Mutations in an antibody Fv against nucleoside hydrolase

Target, nucleoside hydrolase (residues written without a prefix): MTDYPERWSQVEVTFIDGSIETYQLKVGSSFGRHLAKQAGEDNVLTLLCGPKVHSFPLASVRSWTLSEIEGKPE

Starting Fv (heavy chain H: and light chain L:, each numbered sequentially): VH: EVQLVESGGGLVKPGGSLRLSCAASGYTISEYETHWVRQAPGKGLEWIGYIAELYSILHYNEKFKTRFTISVDKAKNSAYLQMNSLRAEDTAVYYCTRSEVGDYFFEYWGQGTLVTVSS VL: DIQMTQSPSSLSASVGDRVTITCRASEDIGTKLAWYQQKPGKVPKLLIYDASKLLTGVPSRFSGTGSGTDYTLTISSLQPEDVATYFCQQDYKPPYTFGQGTKLEIK

Folding the sequences together gives this model.
């Protein structure tokens, strides 16, 4: 009868043009290691946001950060 | 209700092979991490590896990488641990566990299945 | 590999006692530490994750503290049902490793 919380993280993407976009993923905060590895292998940053998949050529991305957020995003 | 049920354990001779099954219910197995963890009788816990099918992740503890294979069958909502070239030191209770993708602490555990490797 | 060392290996305490179990990581793991309880003949049960976050349904007498390399599980007032072996586990980097366990008994 233990209630395990859903794990949500936010990814903030800074693009080469200076624009910033924010995405929420149902993952724990340690997912960033995998995300970085896959982006490097694919040359594409791919974010699975439920039914939506966001893909960006890695050349268009300056940086990104993944951080844990409290609770399920609205 | 989230449940994990291991099966396939038993007695096997050294050098033999065995496939363990982990049947998941109450959730879609491909959407989470499924880890395998073992516990030798009267001993501590040892992480074997995991699969997160949604993200195409498969990662092994280097100790087991050449002899053990982890897979998922989405249609059966089940994970598997194929163990080859078994040795006496592989004698343990084997658990499958679940965690959120990107978390490596284990929120749900099966009941375990005993593997005994003996002549 | 990150080695996790628990102290003590075993202890006996009386009902109502404050019990402290420690866990040391061989390198800085931030706060990526979990505590498990394994009662005799049962499977491990997660109590605490991220060093100090108590799962809902786990009795409030359990608490965890620590960061970096040194971590502590505390039972504020020991109950008979707390007879178990307690394991710490780092979830910072693979291979994800466990402490050797601390066996807790009632005097």
């Amino acid at each position: 009868m233990t209630d395990y919380p859903e794990r949500w993280s936010q990814v903030e993407v800074t693009f080469i043009d200076g624009s910033i976009e924010t995405y929420q993923l149902k993952v724990g905060s340690s997912f960033g290691r995998h995300l970085a590895k896959q982006a490097g292998e694919d040359n594409v940053l791919t974010l699975l946001c439920g039914p939506k998949v966001h893909s960006f050529p890695l050349a268009s991305v300056r940086s990104w950060t993944l951080s844990e957020i409290e609770g399920k995003p609205e | 209700e989230v449940q994990l049920v291991e099966s396939g354990g038993g007695l096997v001779k050294p050098g033999g092979s065995l496939r363990l099954s982990c049947a998941a219910s109450g959730y879609t197995i491909s959407e989470y991490e499924t880890h395998w963890v073992r516990q030798a009788p009267g001993k501590g816990l040892e992480w074997i590896g995991y699969i997160a099918e949604l993200y195409s992740i498969l990662h092994y503890n280097e100790k087991f990488k050449t002899r053990f294979t982890i897979s998922v069958d989405k249609a059966k909502n089940s994970a598997y641990l194929q163990m080859n070239s078994l040795r006496a030191e592989d004698t343990a209770v084997y658990y499958c566990t679940r965690s959120e993708v990107g978390d490596y602490f284990f929120e749900y555990w099966g009941q375990g299945t005993l593997v005994t490797v003996s002549s | 590999d990150i080695q996790m060392t628990q102290s003590p290996s075993s202890l006996s305490a009386s009902v109502g006692d404050r019990v402290t179990i420690t866990c040391r990581a061989s390198e800085d793991i931030g706060t990526k530490l979990a505590w498990y309880q394994q009662k005799p003949g049962k499977v491990p049960k997660l109590l605490i994750y991220d060093a100090s976050k108590l799962l809902t349904g786990v009795p409030s007498r359990f608490s965890g503290t620590g960061s970096g390399t040194d971590y502590t599980l505390t039972i504020s007032s020991l109950q008979p049902e707390d007879v178990a072996t307690y394991f710490c586990q780092q979830d910072y980097k693979p291979p994800y490793t466990f402490g050797q366990g601390t066996k807790l008994e009632i005097k």

All structures and outcomes here are computed predictions, not measurements of affinity.

1. Judged against the working design, at this point the starting Fv, the H:G102R/H:Y104F variant has a far looser predicted hold on the target. In CDR-H3, H:G102 makes a backbone-to-backbone hydrogen bond with S30, and H:Y104 rests against the same residue. The variant cannot be placed reliably on the target. Arginine may crowd a close backbone approach, though the lost tyrosine hydroxyl could also matter.

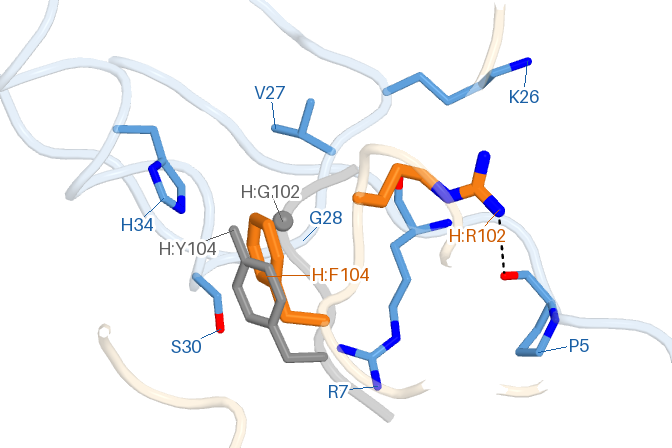
H:G102R/H:Y104F near target residues G28, S30 and H34, with old side chains gray, new ones orange and target residues blue. Each close-up shows one of several predicted models, with close polar atoms joined by dashes; the text goes by what most predictions agree on, which may be fewer bonds.

2. The H:G102Q/L:K93E variant is predicted to bind much less avidly than the working design. L:K93 in CDR-L3 only grazes R33, whereas H:G102 pairs with the S30 backbone. Again no dependable complex emerges. Loss of the glycine, common to both variants so far, is the likelier cause.

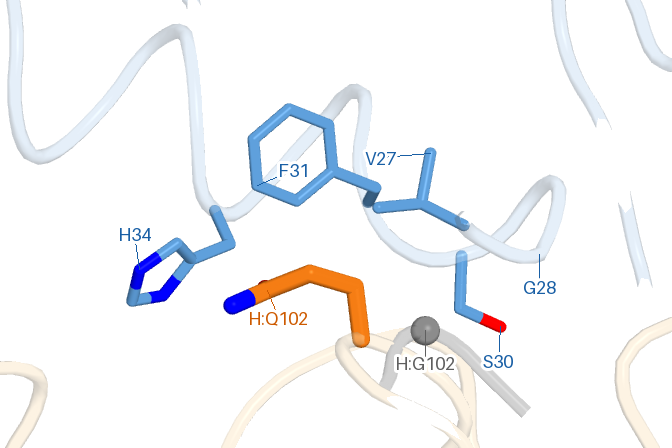
H:G102Q with target residues V27, G28, S30 and F31.

3. When H:L54F/H:E100D is applied, contact with the target is expected to weaken sharply. H:L54 in CDR-H2 sits against L48, while H:E100 in CDR-H3 lies along R7 and K26 and forms a salt bridge with K26. The variant's placement is uncertain. Aspartate keeps the charge but may be too short for the bridge, and phenylalanine may be too bulky beside L48.

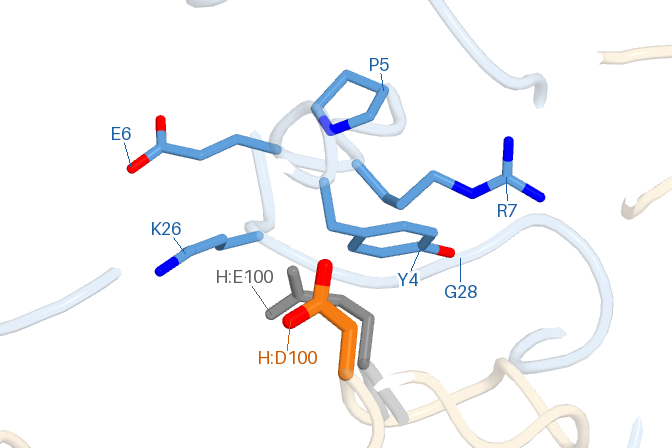
H:E100D with target residues E6, R7 and K26.

4. Predicted binding strength for H:Y55F/H:F105H/H:Y108W seems lower than for the working design. H:Y55 in CDR-H2 covers the hydrophobic patch of V27, F31 and L48. In CDR-H3, H:F105 brushes R7 and H:Y108 leans on Y4. Each replacement keeps a ring but alters its size or polarity. With no reliable model of the complex, their effects cannot be separated.

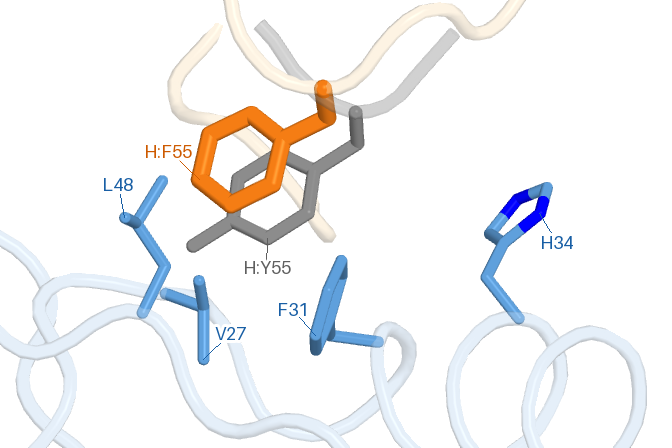
H:Y55F with target residues V27, F31, H34 and L48.

5. Compared with the working design, H:E107Y/L:K93G has a modelled hold that is neither firmer nor looser. H:E107 in CDR-H3 touches Y4 and shares a hydrogen bond with it through the backbone. The tyrosine instead hydrogen-bonds to D3 and lies against D3 and Y4, apparently an even trade. L:G93 stays marginal to R33, as the lysine was. Neither mutation is kept.

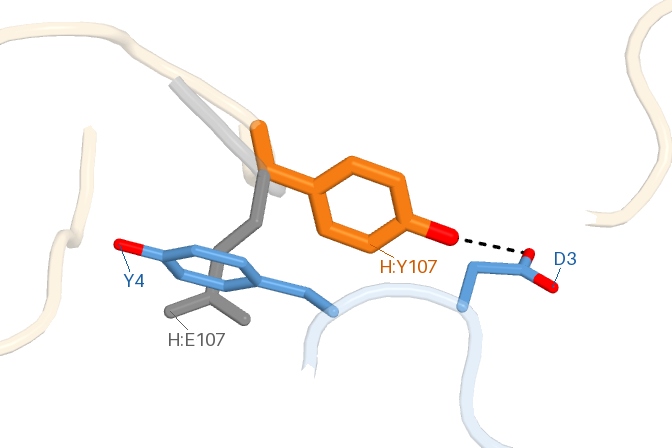
H:E107Y with target residues D3 and Y4.

6. The H:V101G/H:G102Y/L:K93Y variant is expected to bind far less avidly than the working design. H:V101 contacts V27 and F31, and its backbone pairs with that of G28, next to the H:G102 bond to S30. No trustworthy binding geometry is found. Removing the valine's hydrophobic side chain and adding a ring beside it plausibly disrupts this pairing, with the peripheral L:K93 less likely to be responsible.

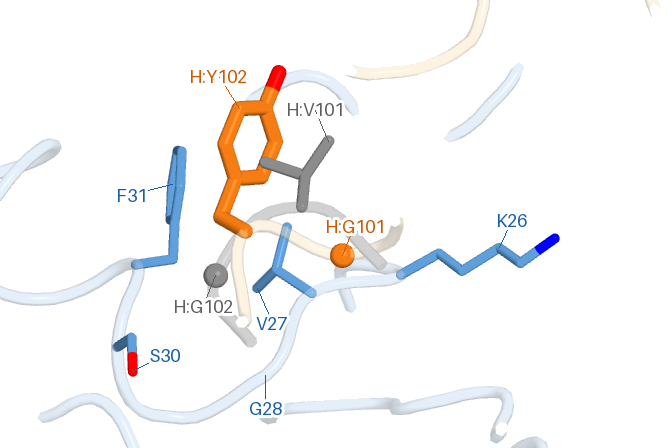
H:V101G/H:G102Y with target residues V27, G28, S30 and F31.

7. With H:L54G/L:Y49W, predicted contact with the target weakens. Glycine gives up most of the leucine's contact with L48. The tryptophan, in the light-chain framework, settles against P5 and R7, which the tyrosine only skims. The added surface there seems not to repay the lost hydrophobic contact, although neither mutation is tested alone.

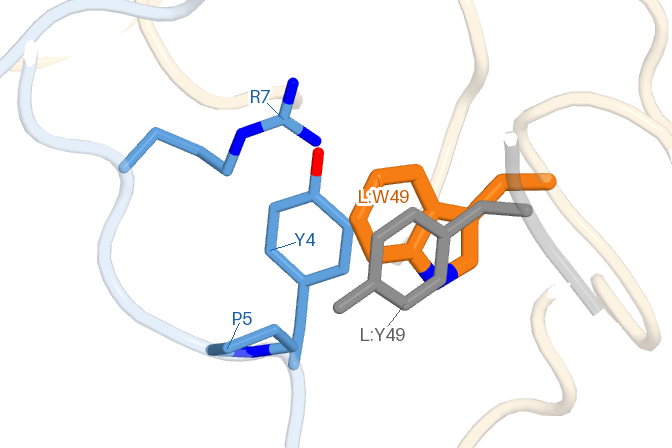
L:Y49W with target residues Y4, P5 and R7.

8. Computed binding strength for L:L55Y/L:T56L seems level with the working design. Both CDR-L2 positions face the target's N-terminal segment. L:Y55 retains the leucine's contact with Y4 but not with T2, and L:L56 exchanges the threonine's contact with D3 for M1 and Y4. H:E107 also gains a salt bridge with R7. The rearrangement brings no net benefit and is not kept.

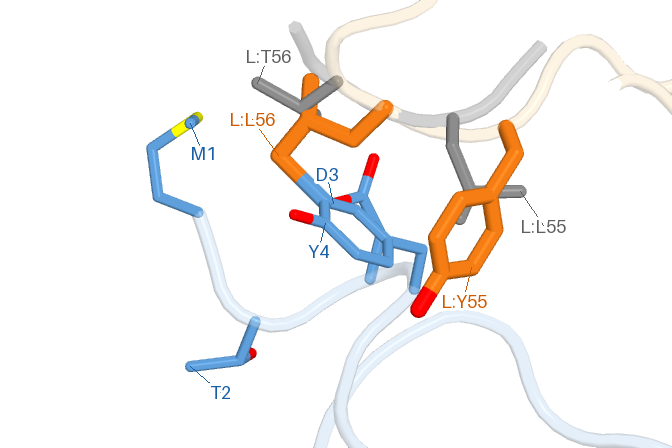
L:L55Y/L:T56L with target residues M1, T2, D3 and Y4.

9. Against the working design, the predicted hold of H:E53P/H:S56D/L:L55F is firmer. L:F55 contacts Y4 and lets go of T2. Neither H:P53 nor H:D56 in CDR-H2 steadily touches the target, and the faint contact of H:S56 with Q38 disappears. Elsewhere, framework residue H:V2 now meets D3 and forms a backbone hydrogen bond with it, while H:D103 trades packing against R7 for G28.

An aromatic partner may suit Y4, but tyrosine at L:55 gave no gain in variant 8, and the CDR-H2 mutations could act through loop shape. All three are carried into the new working design.

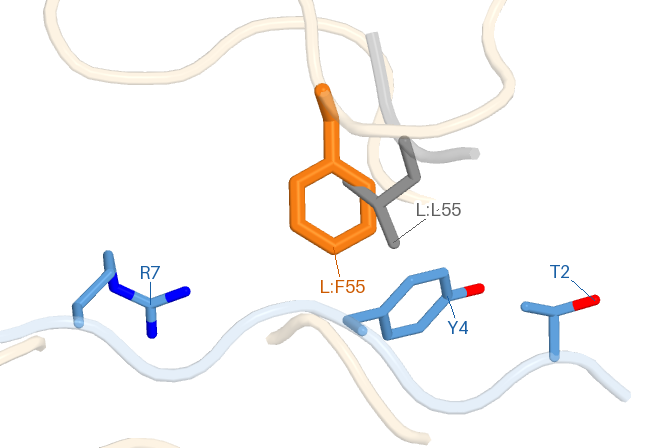
L:L55F with target residues T2, Y4 and R7.

10. The L:F55L/L:D91G variant is predicted to bind less avidly than the working design. The restored leucine still reaches Y4, and L:91 in CDR-L3 remains at the fringe of S30, but the Fv shifts on the target. H:V2 leaves D3, and H:E100 loses a hydrogen bond to the R7 backbone. H:D103 regains its packing with R7 but approaches the like-charged E68. The result is consistent with a preference for phenylalanine at L:55, though L:D91G may contribute.

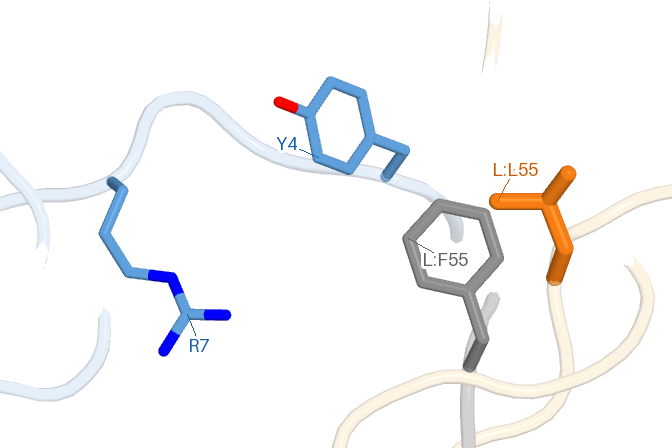
L:F55L with target residues Y4 and R7.

11. When H:E33Q/H:E107Y/L:D91G is applied, modelled binding should persist about unchanged. H:33 in CDR-H1 has no steady contact either way, and L:91 stays marginal to S30. H:Y107 keeps contact with Y4 but forfeits the salt bridge that the glutamate now makes with R7. The Fv shifts, again losing the H:V2 contacts and the bond from H:E100 to the R7 backbone. New contacts with Y4 from H:E100 and H:D103 may compensate. The working design stands.

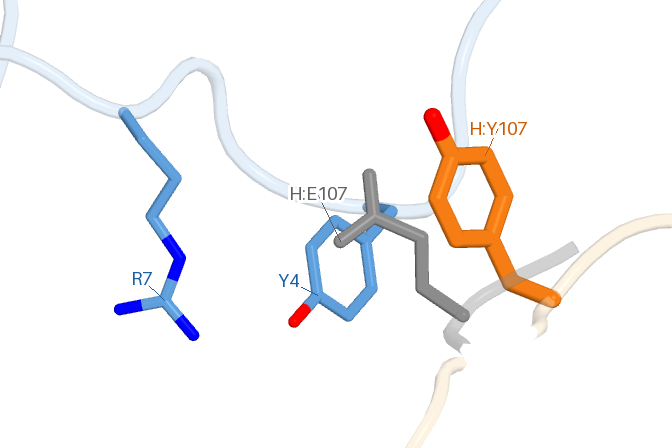
H:E107Y with target residues Y4 and R7.

12. Predicted binding strength for H:I57L/L:Y92D seems higher than for the working design. H:L57 in CDR-H2 rests on H34 as the isoleucine did, and L:D92 in CDR-L3 preserves the backbone hydrogen bond with R33. The new hydrogen bonds come from other residues, linking H:Y104 to H34 and L:Y96 to R33. A small acidic residue may suit the neighborhood of R33, and the leucine may let this target helix seat better, but the credit cannot be divided. Both mutations join the working design.

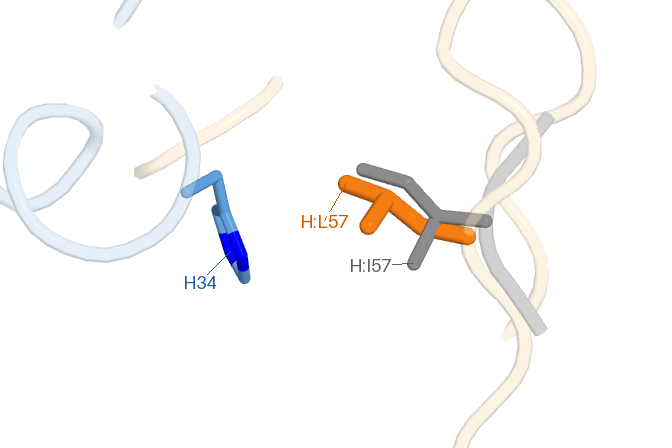
H:I57L with target residue H34.

13. Judged against the working design, H:Y32E/H:V101L/H:F105W has a much looser computed hold. The local contacts look favorable: H:E32 in CDR-H1 turns a hydrogen bond with K26 into a salt bridge, H:L101 keeps G28 and F31 while reaching V27, and H:W105 stays against R7. However, H:Y55 loses V27, L:Y96 loses R33, and H:R98 comes close to the similarly positive K26. The larger CDR-H3 side chains may displace their neighbors, and an acidic clash relieved between L:D50 and E68 does not make up for it.

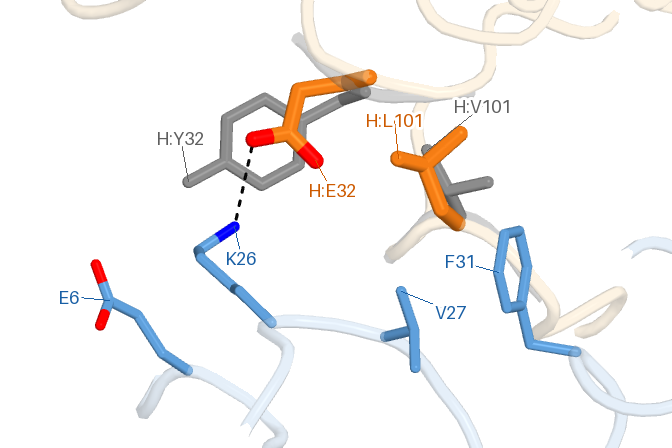
H:Y32E/H:V101L with target residues K26, V27 and F31.

14. The H:H59Y/L:Y96D variant is expected to bind much less avidly than the working design. H:59 in CDR-H2 makes no steady contact before or after. In CDR-L3, L:D96 loses the tyrosine's hydrogen bond with R33, probably because it is too short despite its complementary charge. H:V2 also releases D3 and H:E100 the R7 backbone. New contacts, including a salt bridge from L:D50 to R7, do not offset these losses.

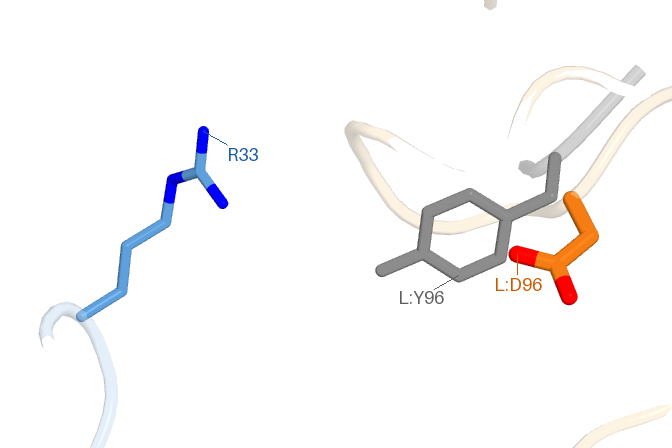
L:Y96D with target residue R33.

15. With H:Y55I/H:E100D, contact with the target is predicted to weaken greatly. Isoleucine removes the ring that spans V27, F31 and L48, and aspartate shortens a side chain that reaches both K26 and the R7 backbone. The complex is not modelled with confidence. H:E100D also accompanies the large drop in variant 3, suggesting that length matters as well as charge.

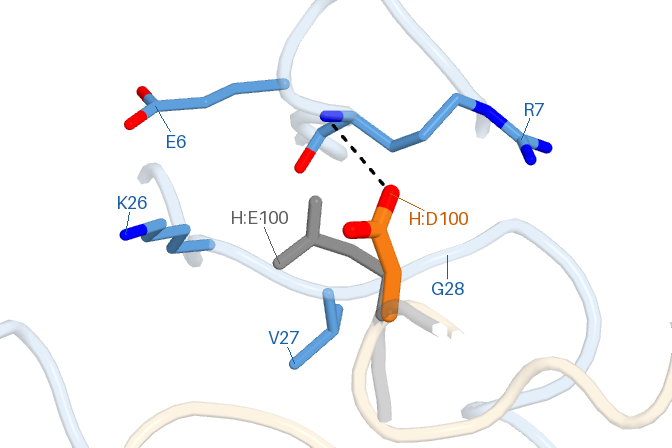
H:E100D with target residues E6, R7 and K26.

16. Modelled binding strength for H:G102Y/L:K53Y/L:D92Q seems far lower than for the working design. The mutations put a ring at the S30 backbone contact, remove the charge with which L:K53 in CDR-L2 bridges to E68, and neutralize L:D92 beside R33. No convincing placement results. Any of them could hurt, but replacing H:G102 fits the earlier pattern.

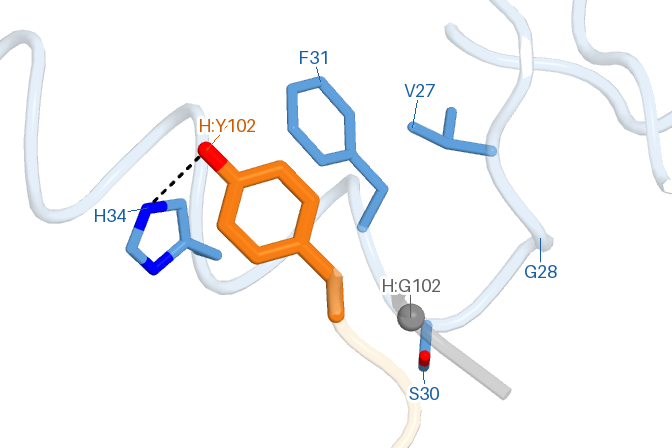
H:G102Y with target residues G28, S30, F31 and H34.

17. Relative to the working design, the predicted hold of H:E100Y/H:G102L/L:T56I is far looser. H:E100 loses the acid that pairs with K26, H:G102 gains bulk next to S30, and L:T56, now against Y4 and P5, loses its hydroxyl. The variant has no well-defined position on the target. The CDR-H3 mutations are the likelier causes, since L:56 accepts leucine in variant 8.

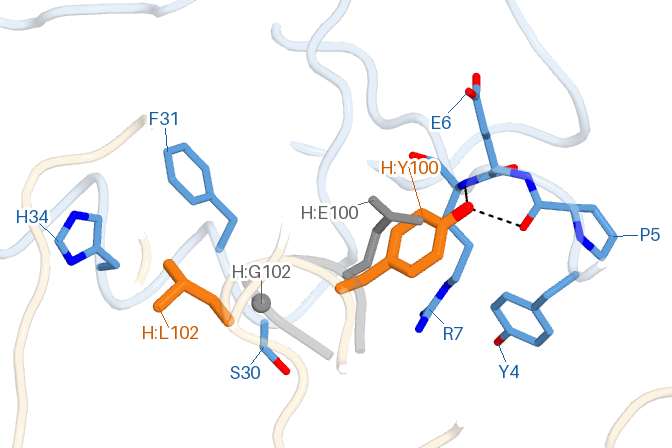
H:E100Y/H:G102L with target residues R7, S30 and F31.

18. The H:D103E/H:E107D/H:Y108W variant is predicted to bind far less avidly than the working design. H:E103 still touches G28 and hydrogen-bonds to the S29 backbone, but only lies against R7 where the aspartate made a salt bridge. H:D107 keeps Y4 but also loses its bridge to R7. H:W108 gives up both the packing and the backbone hydrogen bond with Y4, and the H:V2 contacts with D3 and the H:E100 bond to R7 disappear too. Loosening R7 and Y4 together may explain why this fares worse than variant 11, where H:107 also loses its salt bridge.

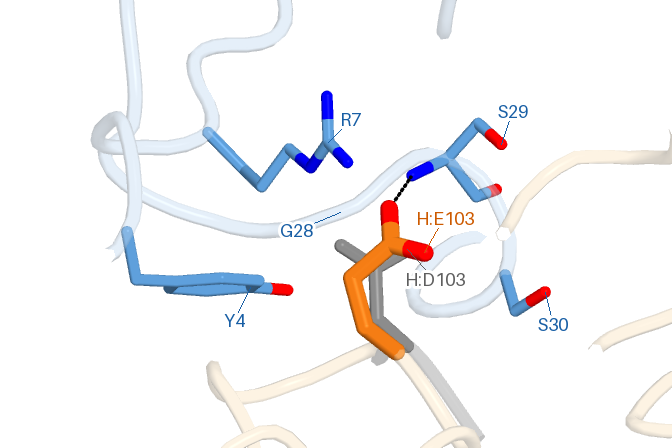
H:D103E with target residues R7, G28, S29 and S30.

The best design overall is variant 12, which carries H:E53P/H:S56D/H:I57L/L:L55F/L:Y92D. It has a confidently modelled interface and is predicted to bind far better than the starting Fv.

Final sequence: VH: EVQLVESGGGLVKPGGSLRLSCAASGYTISEYETHWVRQAPGKGLEWIGYIAPLYDLLHYNEKFKTRFTISVDKAKNSAYLQMNSLRAEDTAVYYCTRSEVGDYFFEYWGQGTLVTVSS VL: DIQMTQSPSSLSASVGDRVTITCRASEDIGTKLAWYQQKPGKVPKLLIYDASKLFTGVPSRFSGTGSGTDYTLTISSLQPEDVATYFCQQDDKPPYTFGQGTKLEIK

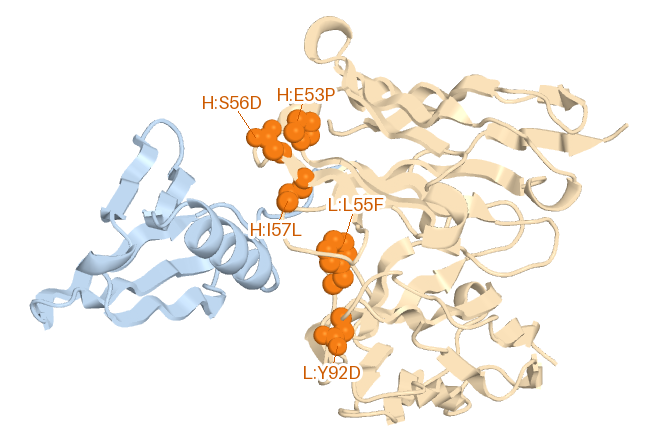
The final complex, with the target pale blue, the Fv pale orange and side chains that differ from the start shown as orange spheres.

The predictions favor a compact CDR-H3 paired with the target backbone at G28 and S30, with valine at H:101 and glycine at H:102. Around it they favor acids of the original lengths: H:E100 for K26 and the R7 backbone, and H:D103 for R7. H:107 is more forgiving, accepting glutamate or tyrosine beside Y4. The V27, F31 and L48 patch is best served by H:Y55 and a hydrophobic H:L54, and the N-terminal segment by aromatic H:Y108 and L:F55 against Y4. At R33 and H34, the favored combination is H:L57 and L:D92, with hydrogen bonds from H:Y104 and L:Y96. L:K53 supplies a positive partner for E68.

The predictions argue against adding a side chain at H:102, shortening H:E100 or L:Y96, stripping H:L54, and accepting a new salt bridge at the expense of neighboring contacts. Because every variant combines mutations, these preferences are inferences, best supported where the pattern recurs, as at H:100 and H:102.